Mutating an antibody Fv against a HotDog domain protein

The surface this antibody covers consists of one face of a helix, the glycine-rich loop after it, a short stretch of strand and the nearby C-terminal tail. It belongs to an acyl-CoA thioesterase-like N-terminal HotDog domain-containing protein from Pseudorhodoferax sp. Leaf274.

Target: MVAGFAESAATLHLIEAIGGAKFPKCIDFSIDYLRSGRPEDTYASCEIVRLGARVALVQVRCWQGKGPDQPITVARGNFLLTEANP

Starting Fv: VH: QVQLVQSGAEVRKPGASVKVSCKASGDGFRYSYISWVRQAPGQGLEWMGSITIIFDKIAYAQKFQGRVTITADESTSTAYMELSSLRSEDTAIYYCARGWAPLYYLRSWGKGTLVTVSS VL: DIQMTQSPSTLSASIGDRVTITCRASEGIGKNVAWYQQKPGKAPKLLIYKASNLASGAPSRFSGSGSGTDFTLTISSLQPDDFATYYCQQTQSPPYTFGGGTKLEIK

The predicted pose of the binder on its target:
């Protein structure tokens, strides 16, 4: 499912960006389907639009063989940054 | 918040197998990177293998390849390590430890499970 | 496999001392090293990740440095709570090997 893939990509990107010190829990996630996906590999590119102390906003582009400049899906989500290891 | 609860101490004879469980609490189990690390009496830490849950990616140290099996169950948020063909040299405390994918730093550690292998 | 050579194996020091522990990787690993503290009868505890980042809950007197193959853990002013065994671990590629440990003892 492209929506689940996009959310997972955003979560992993945030973990890497903040060093795993906090766990990003998805608060909301919005997705726009730009074109039909094919049964082939799907890739994601993530951009942290905002990184606050408690909340982060991540934008995701999902694409297949035509690269990130021709996405099949764009998405964005807000994540609550919770204490990973208190 | 995040705790790793390991199963209790085990005693085994040489040649037997042992399976240790590691239950994680809290959210985000599918993003866990779980490693198994053992420590023989008076010795240092020895990395045995790991699983990255979301990718179902398992790695083993070559020393344990063929004897160790690492698995996880997302429905119970539990990871397992099974060591077969036990020898007296396998007597050790076995730790599970957790980080968050895609990182490999071990931020949380279980209390350890003592496995004793004796005749 | 990447080997981590940790030195010294044992270090005697007094309260207030500046203590330095080193690890050397057998090949370049960037900043992919972690440091752990372990007290007798207890599980290890993460102190430093990615060579120089202080873990949550670790005292500010701990610091890490290094890149490539040579890494150090420094305690700026040794406290009684710091007598423990310290391990480095490379996080570059599996097997994610540990150094042999440095036992820090009171002089």
């Amino acid at each position: 499912m492209v929506a689940g893939f996009a959310e997972s990509a955003a979560t992993l990107h945030l973990i890497e960006a903040i060093g795993g010190a906090k766990f990003p829990k998805c608060i909301d996630f919005s997705i726009d389907y730009l074109r039909s996906g094919r049964p082939e590999d799907t890739y994601a590119s993530c951009e942290i639009v905002r990184l606050g102390a408690r909340v982060a906003l991540v934008q995701v582009r999902c694409w297949q063989g035509k690269g990130p400049d021709q996405p099949i899906t764009v998405a964005r989500g807000n994540f609550l940054l919770t204490e990973a290891n208190p | 918040q995040v705790q790793l609860v390991q199963s209790g101490a085990e005693v085994r004879k040489p040649g037997a197998s042992v399976k240790v469980s590691c239950k994680a609490s809290g959210d985000g189990f599918r993003y866990s990177y779980i490693s198994w690390v053992r420590q023989a009496p008076g010795q240092g830490l020895e990395w045995m293998g790991s699983i990255t849950i979301i990718f179902d990616k398992i790695a083993y140290a070559q020393k344990f390849q063929g004897r160790v099996t690492i698995t996880a169950d997302e429905s119970t948020s539990t990871a397992y390590m099974e060591l077969s063909s036990l020898r007296s040299e396998d007597t050790a405390i076995y730790y599970c430890a957790r980080g968050w994918a895609p990182l490999y730093y071990l931020r949380s550690w279980g209390k350890g499970t003592l496995v004793t292998v004796s005749s | 496999d990447i080997q981590m050579t940790q030195s010294p194996s044992t270090l005697s020091a007094s309260i207030g001392d500046r203590v330095t522990i080193t690890c050397r990787a057998s090949e370049g690993i960037g900043k992919n090293v972690a440091w752990y503290q372990q007290k007798p009868g207890k599980a290890p505890k993460l102190l430093i990740y990615k060579a120089s980042n202080l873990a949550s809950g670790a005292p500010s007197r701990f610091s890490g440095s290094g890149s490539g193959t040579d890494f150090t853990l420094t305690i700026s002013s040794l406290q009684p709570d710091d007598f423990a065994t310290y391990y480095c671990q490379q996080t570059q590629s599996p097997p994610y090997t540990f150094g042999g440990g440095t036992k820090l003892e009171i002089k």

Numbering runs sequentially along each chain, not by an antibody scheme. Every binding outcome here is computed from predicted structures, and nothing is measured. Each variant is built on and compared with the reference, the best design so far.

We begin with heavy-chain p.Tyr31Leu + p.Leu103Ala. The tyrosine hydrogen-bonds to target Ser8 and lies against Thr11, Leu12 and Phe23, while the leucine touches target Ile15, Glu16 and Gly19. This variant is predicted to bind far worse. It cannot be placed reliably on the target, perhaps because two hydrophobic contacts shrink at once.

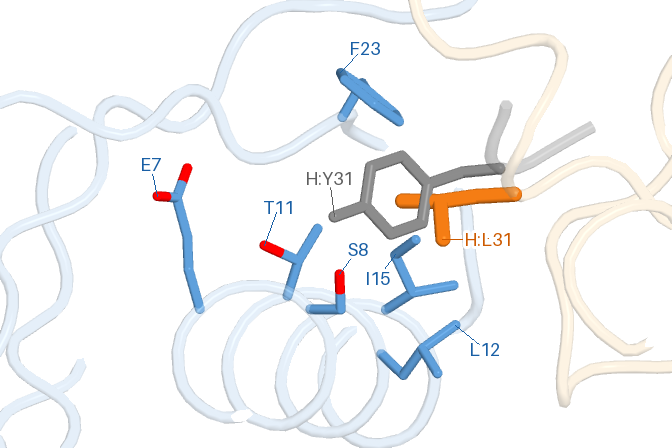
Heavy-chain p.Tyr31Leu near target Ser8, Leu12 and Phe23, with the old side chain gray, the new one orange and target residues blue. Dashes in these pictures mark polar contacts in a single prediction; only those that persist from model to model count as bonds in the text.

In heavy-chain p.Pro102Lys + p.Arg107Tyr, the proline starts against target Leu12, Ile15 and Glu16, and the arginine hydrogen-bonds to the target backbone at Gly19 and Gly20. The pair improves predicted binding and becomes the reference. The lysine forms a salt bridge with target Glu16, and the tyrosine covers target Ala21 and Ala84, with a backbone hydrogen bond to Asn85. Charge pairing and burial of the alanines may both contribute.

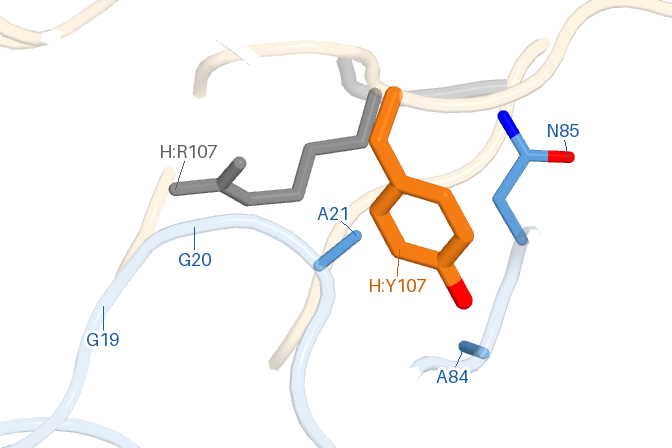
Heavy-chain p.Arg107Tyr near target Gly20, Ala21, Ala84 and Asn85.

Heavy-chain p.Leu103Trp + p.Tyr105Ala replaces a leucine touching target Ile15 and Gly19 and a tyrosine hydrogen-bonded to the backbone of target Gly20. The expected effect is weaker binding. The tryptophan reaches both glycines but leaves Ile15, the alanine makes no lasting contact, and heavy-chain Trp100 changes backbone partners, suggesting that CDR-H3 sits less well.

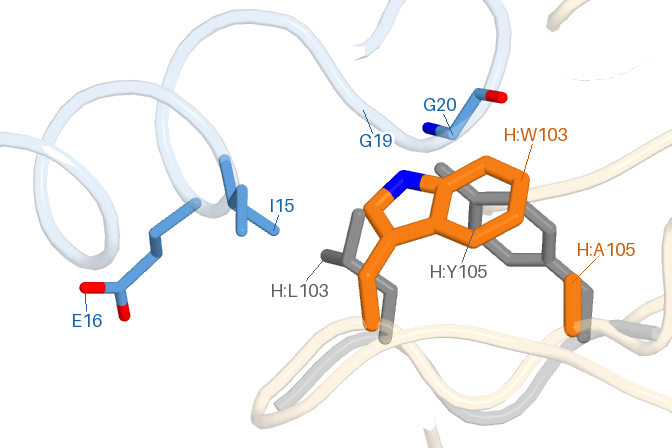
Heavy-chain p.Leu103Trp + p.Tyr105Ala near target Ile15, Gly19 and Gly20.

Heavy-chain p.Tyr31Leu + p.Ile54Val alters the tyrosine on the target helix and an isoleucine touching target Leu12. The computed effect is strongly detrimental. The new leucine keeps only target Thr11, and both the valine and heavy-chain Phe55 lose target Leu12, probably leaving the helix poorly covered.

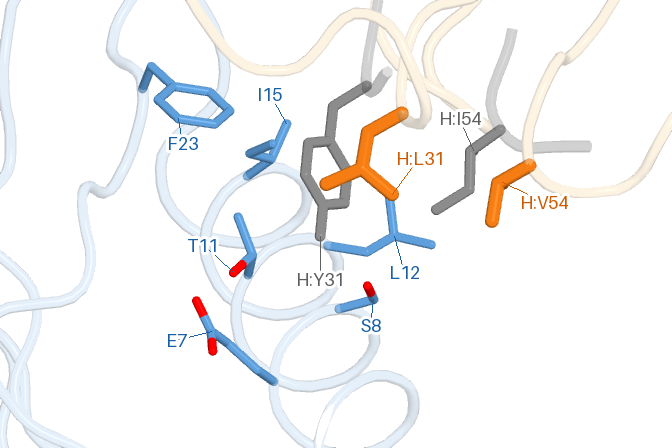
Heavy-chain p.Tyr31Leu + p.Ile54Val near target Ser8, Thr11 and Leu12.

Heavy-chain p.Tyr105Met + p.Tyr107Phe replaces two tyrosines, one on target Gly20 and the other on target Ala21 and Ala84. This variant is predicted to bind better and becomes the reference. Both new residues keep that packing, though the hydrogen bonds to target Gly20 and Asn85 go. Nonpolar side chains may suit this patch, but the contacts alone do not explain the gain.

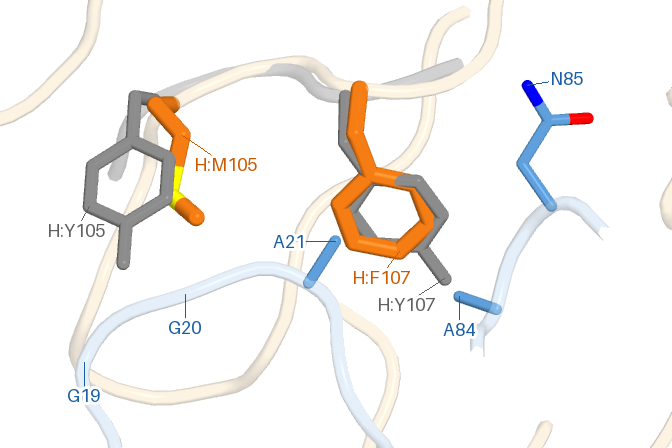
Heavy-chain p.Tyr105Met + p.Tyr107Phe near target Gly20, Ala21 and Ala84.

In heavy-chain p.Leu106Phe + p.Phe107Arg, the leucine has no persistent target contact, and the outgoing phenylalanine spans target Ala21 and Ala84. The pair makes modelled binding much worse. Position 106 stays uninvolved, while the arginine turns to target Gly19 and Gly20. Uncovering the alanines is a plausible cost.

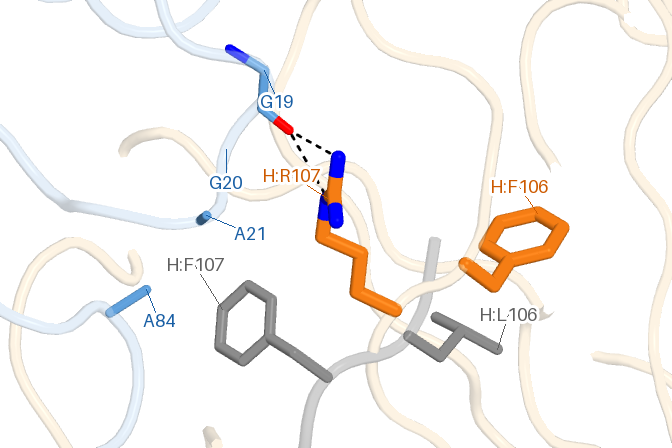
Heavy-chain p.Leu106Phe + p.Phe107Arg near target Gly19, Gly20, Ala21 and Ala84.

Heavy-chain p.Tyr31Phe + p.Phe107Val changes the tyrosine bonded to target Ser8 and the ring over those alanines. Binding is expected to weaken. The new phenylalanine preserves the helix packing without the hydrogen bond, and the valine loses target Ala84 despite gaining a backbone bond to Asn85. Either loss could matter.

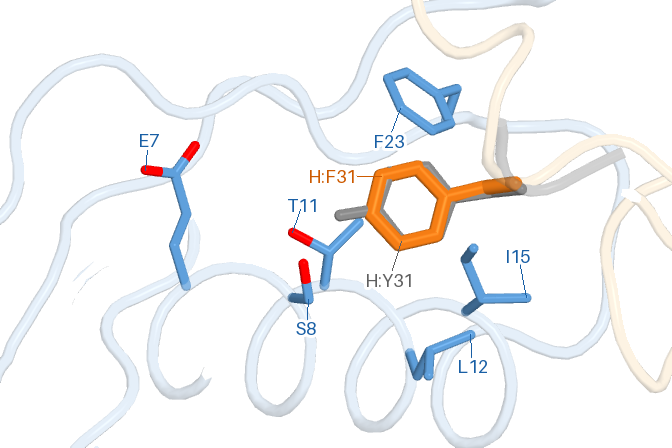
Heavy-chain p.Tyr31Phe near target Ser8, Leu12 and Phe23.

Heavy-chain p.Tyr31Val + p.Phe55Thr replaces two aromatics that share target Leu12. The predicted effect is very unfavorable. The valine retains target Leu12, Ile15 and Phe23 but misses Ser8 and Thr11, and the threonine has no stable contact. Both seem too short.

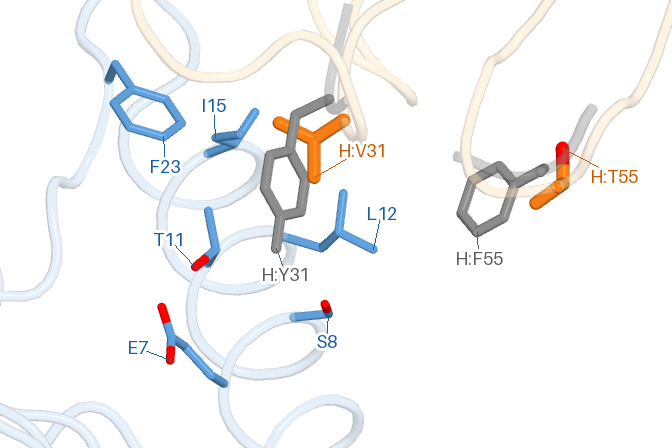
Heavy-chain p.Tyr31Val + p.Phe55Thr near target Ser8, Leu12 and Ile15.

Next is heavy-chain p.Trp100Glu + p.Leu103Tyr. The tryptophan sits among target Ile15, Ala21, Phe23 and Ala84, hydrogen-bonding to the Ala21 backbone, and the leucine touches target Ile15 and Gly19. Here predicted binding is far worse. No dependable binding geometry emerges, and I suspect a carboxylate is costly in that hydrophobic site, though the tyrosine may contribute.

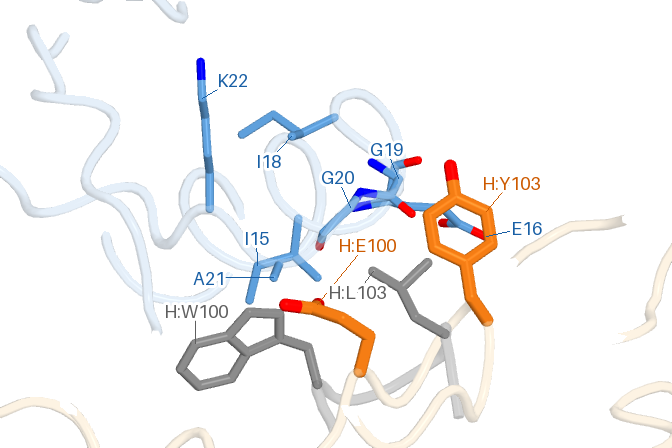
Heavy-chain p.Trp100Glu + p.Leu103Tyr laid onto the reference pose, near target Ile15, Gly19 and Ala21.

Heavy-chain p.Lys102Ile + light-chain p.Tyr49Trp changes the lysine on target Glu16 and a framework tyrosine on target Gly20. Together they make computed binding worse. The isoleucine still touches Glu16, and the tryptophan adds target Gly19. Losing the positive charge beside the glutamate is one possible cause.

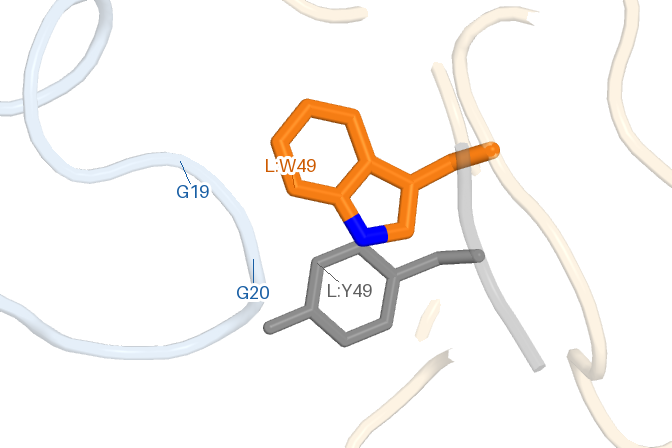
Light-chain p.Tyr49Trp near target Gly19 and Gly20.

In heavy-chain p.Arg30Lys + p.Lys102Arg, the original arginine grazes target Ser8 and the lysine rests on target Glu16. Expected binding is about the same, so the reference stays. The new lysine hydrogen-bonds to Ser8 and the new arginine forms a salt bridge with Glu16. Such bonds may do little more than replace interactions with water.

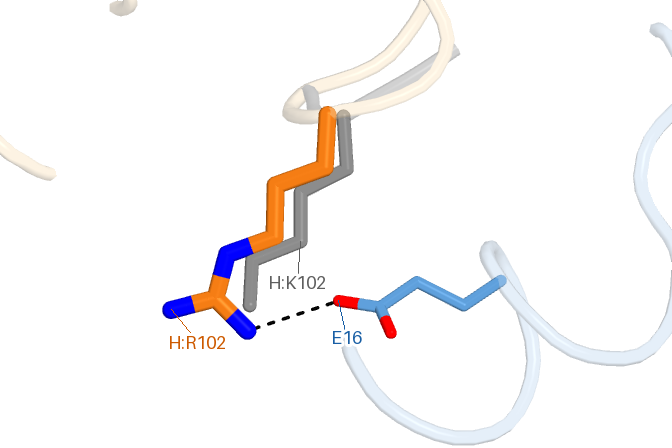
Heavy-chain p.Lys102Arg beside target Glu16.

Heavy-chain p.Ile54Gln + light-chain p.Ser56Asn replaces the isoleucine on target Leu12 and a serine just brushing target Glu83. The modelled effect is severely detrimental. The asparagine settles against Glu83, but the glutamine only skims target Ser8 and Leu12. A polar amide is probably a poor partner for that leucine.

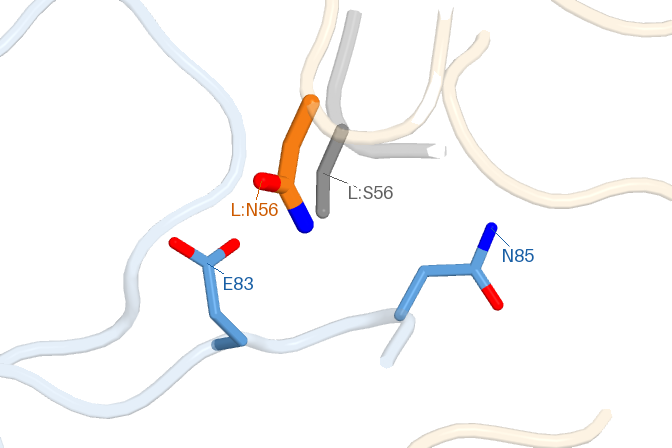
Light-chain p.Ser56Asn near target Glu83 and Asn85.

Heavy-chain p.Tyr31Phe + p.Trp100Tyr exchanges two aromatics that both contact target Ile15 and Phe23. This variant is predicted to bind much worse. Most packing survives, but position 31 loses its hydrogen bond to target Ser8, and position 100 loses target Ala21 altogether. An aromatic ring alone appears insufficient at one or both sites.

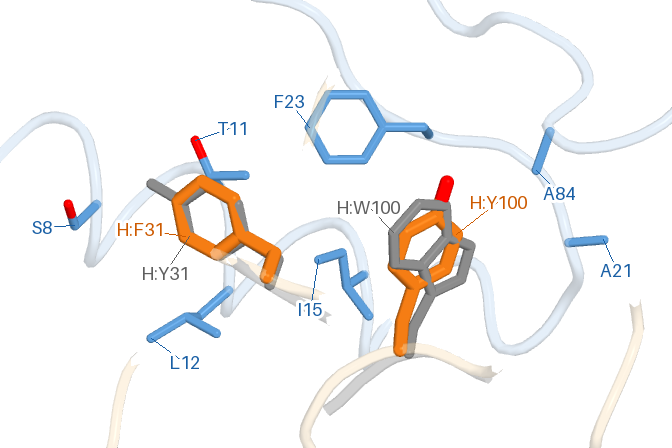
Heavy-chain p.Tyr31Phe + p.Trp100Tyr near target Ser8, Ile15, Ala21 and Phe23.

Heavy-chain p.Tyr31Ser + light-chain p.Tyr49Phe alters the tyrosines on the target helix and target Gly20, respectively. The pair makes predicted binding far worse. The phenylalanine touches target Gly19 and Gly20, but the serine scarcely reaches the helix, which seems the likelier cause.

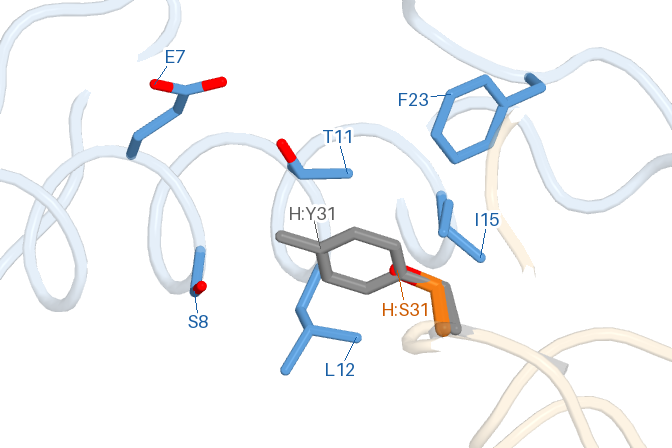
Heavy-chain p.Tyr31Ser near target Thr11, Leu12, Ile15 and Phe23.

Heavy-chain p.Tyr31Ile + p.Ala101Lys changes the same helix-facing tyrosine and an alanine in marginal contact with target Leu12 and Ile15. The expected result is much weaker binding. The complex is too uncertain to read contacts from, so lost ring packing and a charge near hydrophobic residues both remain possible reasons.

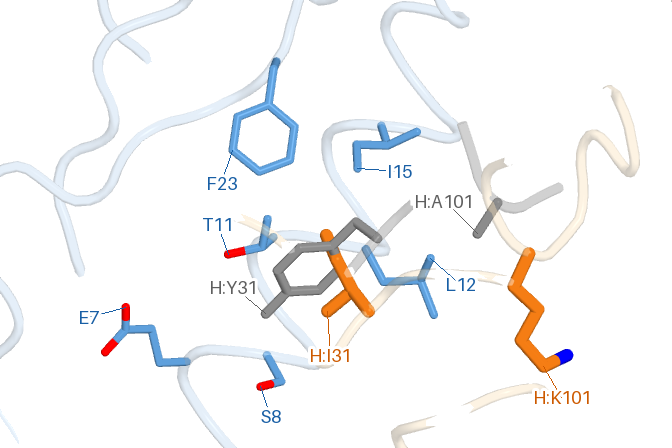
Heavy-chain p.Tyr31Ile + p.Ala101Lys near target Ser8, Leu12 and Ile15.

Heavy-chain p.Ile54Phe + p.Phe107Tyr replaces the isoleucine on target Leu12 and the phenylalanine on target Ala21 and Ala84. The computed effect is detrimental. The tyrosine keeps both alanines and regains the backbone bond to target Asn85. The new phenylalanine contacts target Ser8 and Leu12, but heavy-chain Phe55 loses that leucine, possibly through crowding.

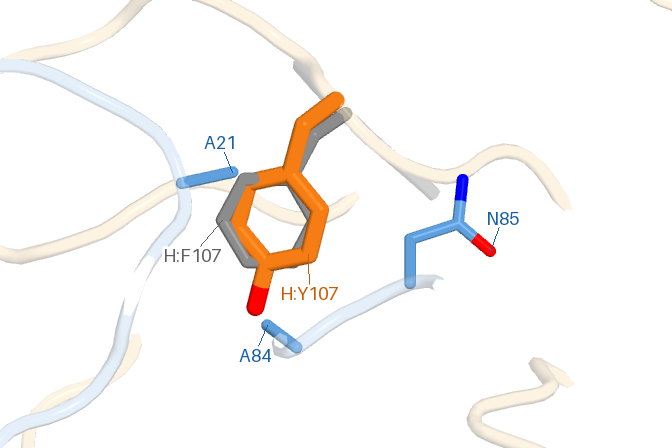
Heavy-chain p.Phe107Tyr near target Ala21, Ala84 and Asn85.

The best design overall carries heavy-chain p.Pro102Lys + p.Tyr105Met + p.Arg107Phe, all in CDR-H3. It is predicted to bind far better than the starting Fv, with moderate confidence in the modelled interface.

Final Fv: VH: QVQLVQSGAEVRKPGASVKVSCKASGDGFRYSYISWVRQAPGQGLEWMGSITIIFDKIAYAQKFQGRVTITADESTSTAYMELSSLRSEDTAIYYCARGWAKLYMLFSWGKGTLVTVSS VL: DIQMTQSPSTLSASIGDRVTITCRASEGIGKNVAWYQQKPGKAPKLLIYKASNLASGAPSRFSGSGSGTDFTLTISSLQPDDFATYYCQQTQSPPYTFGGGTKLEIK

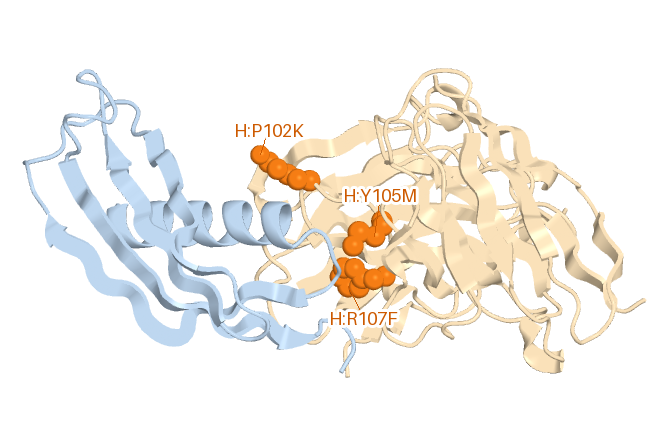
The final complex, with the target pale blue, the binder pale orange and side chains that differ from the start as orange spheres.

Because the mutations come in pairs, the preferences of individual positions are inferences. The predictions favor an interface carried by heavy-chain Tyr31 and Trp100, each combining broad aromatic packing around target Ile15 and Phe23 with a hydrogen bond. They also favor hydrophobic heavy-chain Ile54 and Phe55 on target Leu12, and heavy-chain Leu103 on target Ile15. Elsewhere in CDR-H3 they prefer lysine or arginine at 102 beside target Glu16, methionine at 105 over target Gly20, and an aromatic at 107 spanning target Ala21 and Ala84. They argue against replacing heavy-chain Tyr31 or Trp100, making the partners of target Leu12 smaller or polar, enlarging heavy-chain position 54, or trading cover of the two target alanines for a hydrogen bond to the glycine loop.